Target, a limonene-1,2-epoxide hydrolase domain-containing protein from Actinomycetes: MPVKTASDTTSDQHELRALEFFAAWGESFDAMCTPFNVLASEGVWDQRPIPKLTGPRQAMRFLRIAHRVLGLATIDVEILSIASNDDVVHTARIDRLRRADGTLIAAAPVAGVLTFDAGKITHWREYFDATGFLAQTVATSLTHPIRRLGGSLRP

Starting nanobody: DVQLVESGGGLVQPGGSLRLSCAYSGSITSINLMDWYRQAPGKERELVAGIPLDGDDDADSTNYADSVKGRFTISRDSAKNTVYLQMNSLKPEDTAVYYCNAFRYSGRRTSLYWGQGTQVTVSS

Modelled complex:
């Protein structure tokens, strides 16, 4: 009789992949873009109210815009809990978005649901307080340009 | 911290074989996963194969990119603190820099460590 099931082994692999995926976000902007190879070509990244992004190319384009507009360089992810059932991974975490100089753009508690098929993410839904996130982003963006400009060359 | 040293890259003809090694050292007791990635010129870095370190050494827990299944095998030797990538039936599209990567999850934090990479060139 088989002692273990393929479902149990697959769930453990999915959790490790999700955790590794978030680890890359904390390393550098280039590393942040690398793990999107595990997003299926028709996989959906849904961060409402942001329009759905399909596939690795759209996801990376979104991140490059955030990098250019907000200075996003890393996301330091604190894992509060992670669990899986069959092909679905559930995460609760705190995501801290930072610029290259380490200053904070915004911090948000996030609940994420990642659905896997054949080792790739087919659907990834994020739940978070979008209003609070936007307010933080605006506030930190206003203070950050002033600090960087106030250092030396005002006529 | 974790240090990774890759070796075993080189020039090989199509249909040939190579075995890459990644020796890991330092604070290694909390490493959860070891991976091989590759990056071809003008392409994005991609996952090639991965193996968990925090359980039984079980082939069912390994994973592979579709493009290398049946040709590449990842394995580990815990006594030598080394992970291997056996690459058989090599094709020109396998030409890339291959990177070893270690993933750690401890204290609600995640960390990645990268080696310097080793070049694999498949050409006649």
């Amino acid at each position: 009789m088989p002692v273990k099931t393929a479902s149990d082994t697959t769930s453990d692999q999915h959790e490790l992949r999700a955790l590794e995926f978030f680890a890359a976000w904390g390393e550098s902007f280039d590393a942040m873009c690398t793990p999107f190879n595990v997003l299926a070509s028709e996989g959906v990244w849904d961060q409402r109210p942001i329009p759905k992004l399909t596939g690795p190319r759209q996801a990376m384009r979104f991140l490059r815009i955030a990098h250019r507009v907000l200075g996003l360089a890393t996301i330091d992810v604190e894992i509060l809990s992670i669990a899986s059932n069959d092909d679905v991974v559930h995460t609760a975490r705190i995501d801290r978005l930072r610029r290259a100089d380490g200053t904070l753009i915004a911090a948000a508690p996030v609940a994420g649901v990642l659905t896997f098929d054949a080792g790739k993410i087919t659907h990834w839904r994020e739940y978070f307080d979008a209003t609070g996130f936007l307010a933080q982003t605006v506030a930190t963006s206003l203070t950050h340009p002033i600090r960087r400009l106030g250092g030396s060359l005002r006529p | 911290d974790v240090q990774l040293v890759e070796s075993g890259g080189g020039l090989v003809q199509p249909g040939g074989s190579l075995r890459l090694s990644c020796a890991y050292s330092g604070s290694i007791t909390s490493i959860n996963l070891m991976d091989w990635y590759r990056q071809a010129p003008g392409k994005e870095r991609e996952l090639v194969a991965g193996i968990p370190l925090d359980g039984d050494d079980d082939a069912d827990s390994t994973n592979y990119a579709d493009s290398v299944k049946g040709r590449f095998t990842i394995s580990r030797d815990s006594a030598k603190n080394t992970v291997y990538l056996q690459m058989n039936s090599l094709k020109p599209e396998d030409t890339a820099v291959y990177y070893c990567n270690a993933f750690r999850y401890s204290g609600r934090r995640t960390s990645l460590y990268w080696g310097q990479g080793t070049q694999v060139t498949v050409s006649s």

The site centred on a helical stretch of the target presenting Leu16, Arg17, Leu19, Glu20 and Ala23, beside a strand containing Ile79. All three binder CDRs met this surface, while the framework reached target Thr34, Asn37 and Arg64. Residues are numbered sequentially along each chain, not by an antibody scheme. All structures were computed rather than measured, so every effect on binding is a prediction.

## F103Y

The CDR3 substitution F103Y was predicted to be very harmful. Binder Phe103 had rested against target Leu19, Glu20 and Ala23, whereas the mutant could not be placed reliably. Tyrosine adds only a hydroxyl, which suggests that this spot lacked either the room or a partner for one.

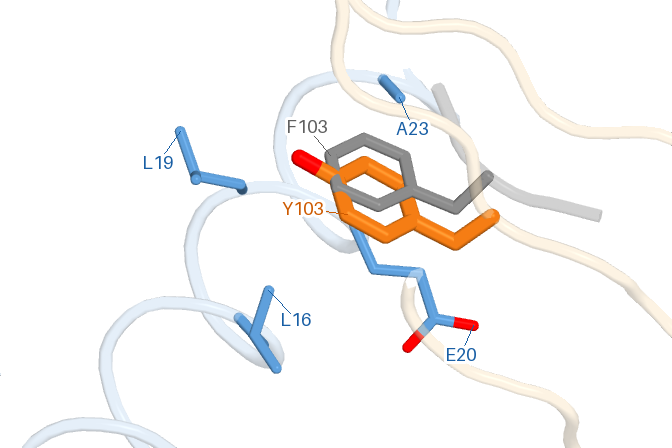
F103Y beside target Leu16, Leu19, Glu20 and Ala23, with the old side chain gray, the new one orange and target residues blue. Here and below, any dashes link polar atoms that lie close in one sampled model; some don't hold up in repeat predictions, and the text doesn't count them.

## Y105R

With Y105R, also in CDR3, predicted affinity was higher, and the mutant became the incumbent. Arginine lay against target Leu19 as tyrosine had, its long aliphatic stem apparently standing in for the ring. Elsewhere, binder Tyr37 lost its hydrogen bond to target Glu20. These contacts did not explain the gain.

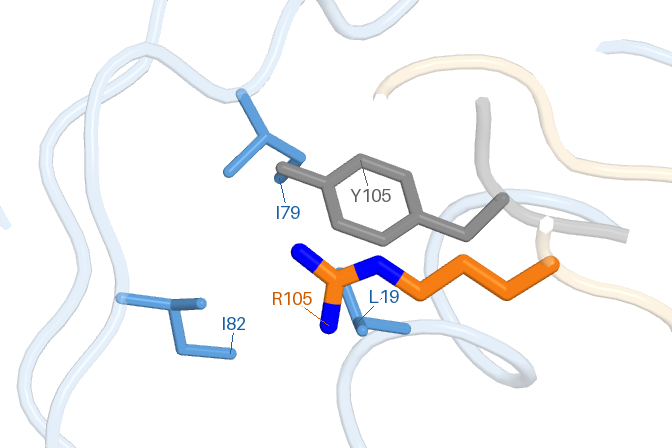
Y105R with target Leu19, Ile79 and Ile82.

## D35N

D35N in CDR1 came out far behind the incumbent in the prediction. Binder Asp35 had formed a salt bridge with target Arg17 while sitting near the like charge of Glu20. The neutral amide gave no dependable binding pose, so in this background the attraction may have mattered more than the repulsion.

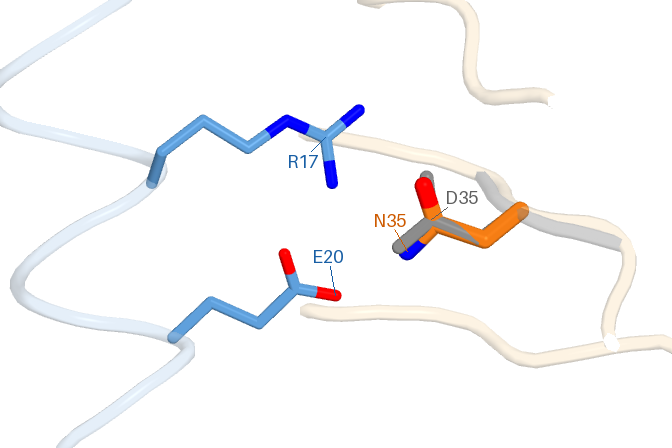
D35N laid onto the earlier design's pose, with target Arg17 and Glu20.

## P52I

P52I in CDR2 left predicted affinity about the same and was not retained. Proline and isoleucine both touched target Gln13, so the larger side chain found no new partner.

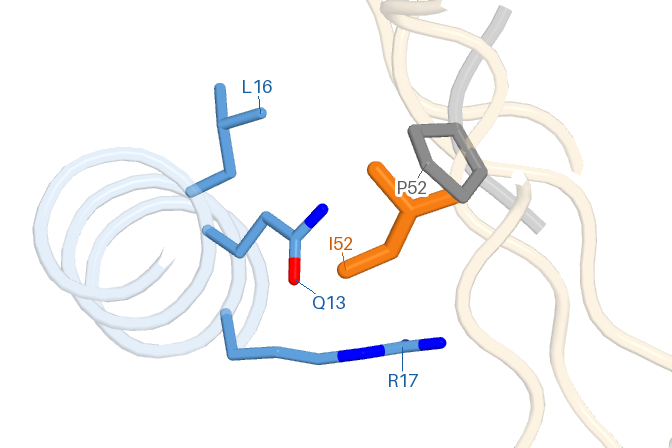
P52I near target Gln13, Leu16 and Arg17.

## R108L

The modelled interaction got stronger with R108L in CDR3, which was carried forward. Binder Arg108 had only grazed target Glu78, Ile79 and Leu80, whereas leucine settled against Ile79 and Leu80. A compact nonpolar side chain plausibly suited these strand residues better than a flexible, charged one.

Other contacts shifted too and may have contributed. Binder Arg105 gained a salt bridge to target Glu15 and contact with Leu16, and binder Arg45 gained a backbone hydrogen bond to target Thr34. Binder Phe103 lost touch with target Ala23.

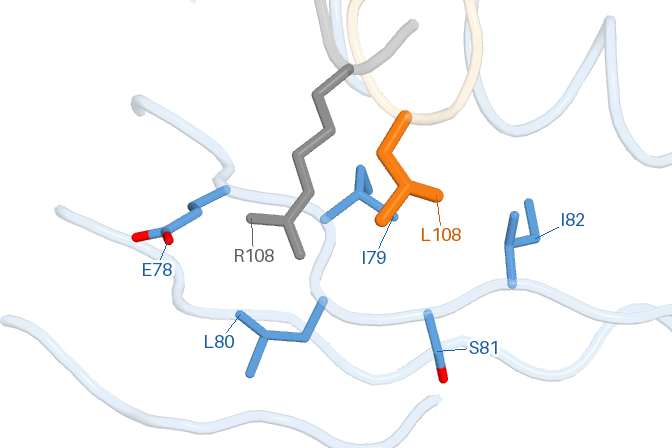
R108L along target residues Glu78 to Ile82.

## D58Y and R104T

Together, D58Y in CDR2 and R104T in CDR3 were predicted to be harmless but of no benefit, and the incumbent stood. Neither original residue had a lasting contact with the target. The new tyrosine reached target Thr9, outside the main site, while the threonine remained unengaged.

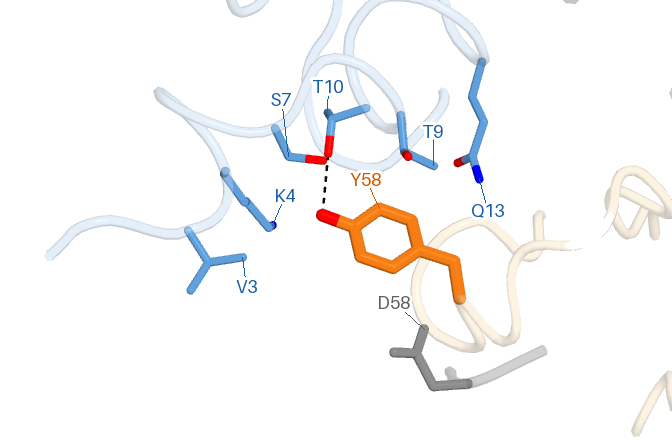
D58Y with the old binder laid onto the new pose, near target Lys4, Thr9 and Gln13.

## L33I

L33I in CDR1 finished level with the incumbent in the prediction and was not kept. Both isomers lay against target Leu16, Arg17 and Glu20, consistent with a surface that accepted either branching pattern.

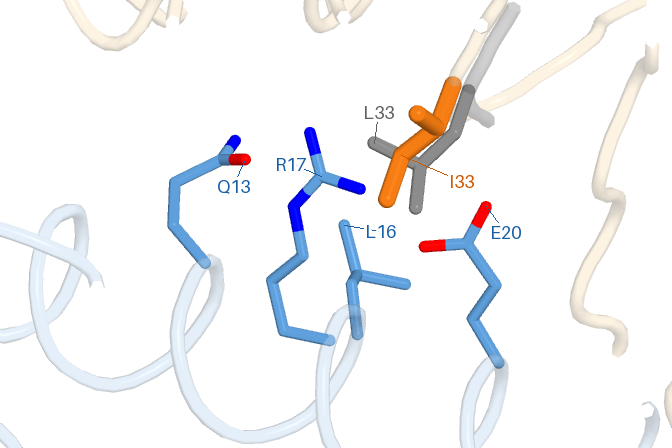
L33I with target Gln13, Leu16, Arg17 and Glu20.

## L33Q and F103V

Combining L33Q with F103V produced a large predicted loss. Binder Leu33 had covered target Leu16, Arg17 and Glu20, and binder Phe103 had covered Leu16, Leu19 and Glu20. No trustworthy pose emerged for the mutant. Making one side chain polar and shrinking the other probably eroded the central hydrophobic contact, although neither substitution could be blamed individually.

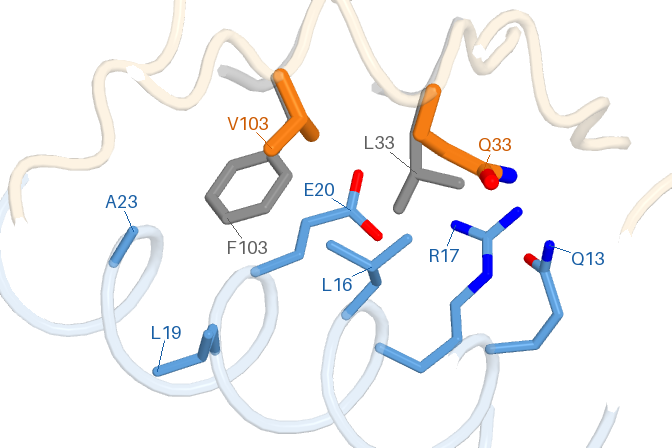
L33Q and F103V laid onto the earlier design's pose, with target Leu16, Arg17, Leu19 and Glu20.

## N101L and R105F

Predicted affinity was lower for the CDR3 pair N101L and R105F. Binder position 101 only brushed target Glu20 with either side chain. Phenylalanine at 105 kept the contact with target Leu19 but gave up arginine's salt bridge to Glu15 and its contact with Leu16.

Binder Arg45 also lost its backbone hydrogen bond to target Thr34, and binder Leu108 and Thr110 parted from target Ile79 and Leu19, respectively. Removal of the positive charge was a plausible cause, but it was not separated from the effect of N101L.

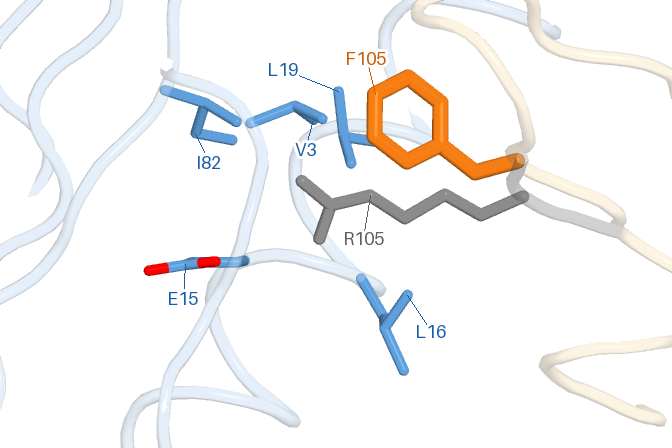
R105F near target Glu15, Leu16, Leu19 and Ile82.

## L33I and P52I

L33I and P52I together came out ahead in the prediction, and both entered the incumbent. Their partners were unchanged: target Leu16, Arg17 and Glu20 for binder position 33, and target Gln13 for position 52. Each substitution had been neutral alone, P52I in an earlier background. The two isoleucines may have fitted the helix better in combination, though the contacts gave no explanation.

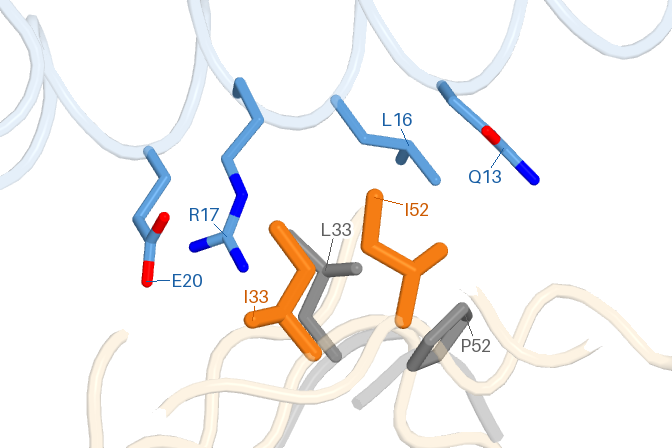
L33I and P52I with target Gln13, Leu16, Arg17 and Glu20.

## D35N with Ile33 and Ile52

On this incumbent, D35N was predicted to be harmless, though it offered no advantage and Asp35 stayed. Asparagine exchanged the salt bridge to target Arg17 for a hydrogen bond to Glu20, whose charge it no longer opposed. Given the large predicted loss earlier, the intervening substitutions may have made the interface less dependent on that bridge.

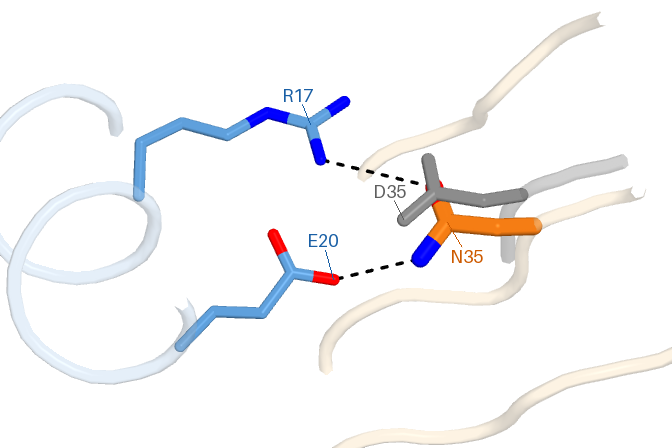
D35N beside target Arg17 and Glu20.

## G55E and D58Y

The modelled interaction was essentially unchanged by G55E with D58Y, and neither was adopted. In the incumbent, neither CDR2 position held a steady contact. Glutamate at 55 still made none, while tyrosine at 58 leaned on target Lys4 and hydrogen-bonded to its backbone, without evident benefit.

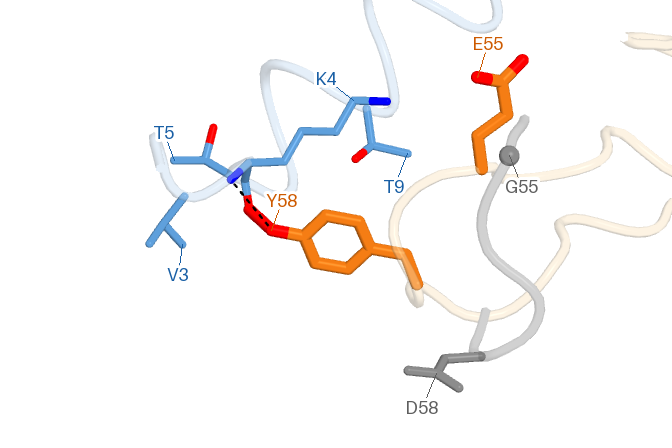
G55E and D58Y with the old binder laid onto the new pose, near target Val3, Lys4, Thr5 and Thr9.

## D58Y

D58Y alone brought neither a predicted gain nor a loss. Here the tyrosine, like the aspartate, had no persistent partner, suggesting that its contacts near the target's N-terminus were easily made and broken.

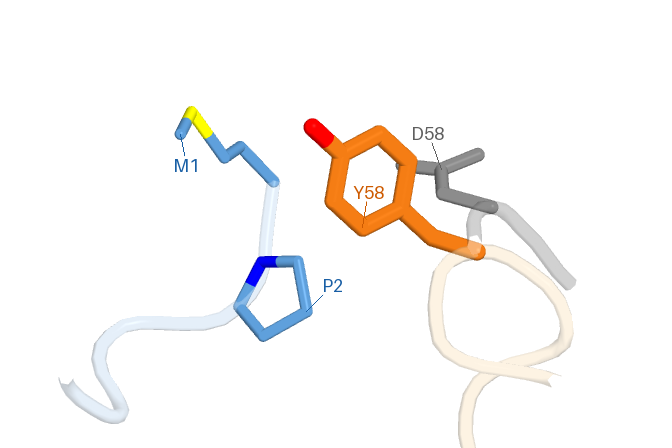
D58Y with target Met1 and Pro2.

## D57G

Predicted affinity held steady with D57G, and the incumbent remained. Neither aspartate nor glycine at this CDR2 position engaged the target consistently, so removing the side chain cost no contact.

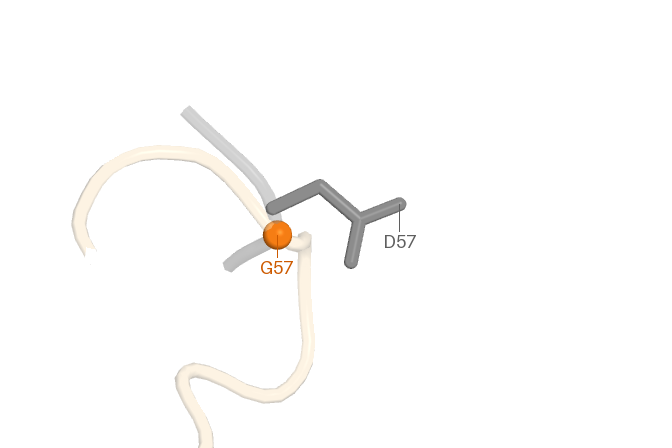
D57G, with no target residue close enough to be drawn.

## I33R

I33R made the modelled interaction much weaker. Binder Ile33 had fitted against target Leu16, Arg17 and Glu20. Arginine formed a salt bridge with Glu20, but it left Leu16 and brought its positive charge against that of Arg17. Binder Asn63 also lost its hydrogen bond to target Arg17. The new ion pair apparently could not repay the repulsion and the lost contacts.

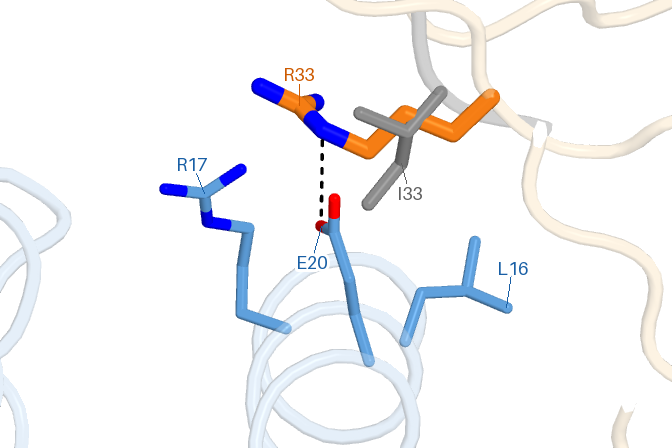
I33R with target Leu16, Arg17 and Glu20.

## D56G and D58Y

The CDR2 mutant carrying D56G and D58Y roughly tied with the incumbent in the prediction and was set aside. Neither aspartate had a stable contact, nor did the new glycine. Tyrosine lay against target Lys4, Thr5, Ala6 and Thr9 and hydrogen-bonded to the backbone of Lys4 and Ala6. If this terminal segment was flexible, the cost of ordering it may have cancelled those contacts.

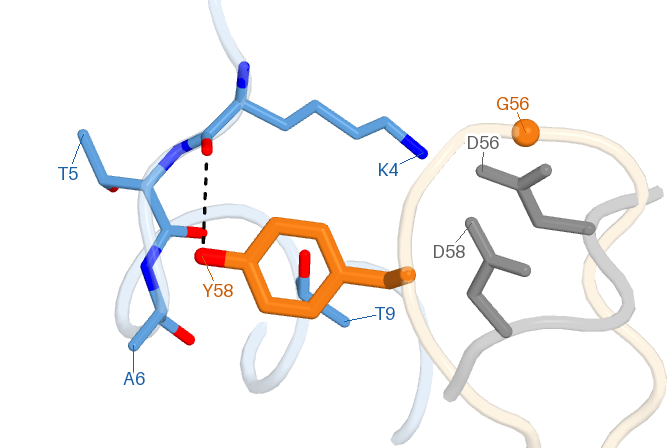
D56G and D58Y with the old binder laid onto the new pose, near target Lys4, Thr5, Ala6 and Thr9.

## The final design and the target's preferences

The best design carried L33I, P52I, Y105R and R108L, and came out far ahead of the starting nanobody in the prediction, with a confidently modelled interface.

Final sequence: DVQLVESGGGLVQPGGSLRLSCAYSGSITSINIMDWYRQAPGKERELVAGIILDGDDDADSTNYADSVKGRFTISRDSAKNTVYLQMNSLKPEDTAVYYCNAFRRSGLRTSLYWGQGTQVTVSS

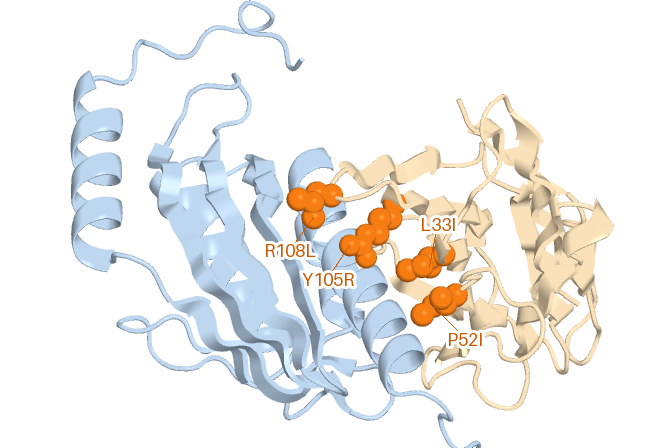
The final complex, with the target pale blue, the binder pale orange and side chains that differ from the start as orange spheres.

The predictions favored nonpolar cover of the target helix around Leu16 and Leu19, with phenylalanine at binder position 103 and an aliphatic residue at 33, best as isoleucine paired with Ile52. They also favored leucine at 108 against target Ile79, and arginine at 105, which could both lie on the two helix leucines and pair with target Glu15.

Around this core, binder Asp35 and Asn63 held target Arg17, although asparagine was tolerated at 35 in the later background. Binder Leu112 rested on target Ala23, Ala24 and Glu27, and binder Glu44 paired with target Arg64, but neither was varied.

The predictions disfavored tyrosine at 103, arginine at 33, and the pairs L33Q with F103V and N101L with R105F. Substitutions at binder positions 55 to 58 offered no predicted gain, even when they added contacts with the target's N-terminal segment.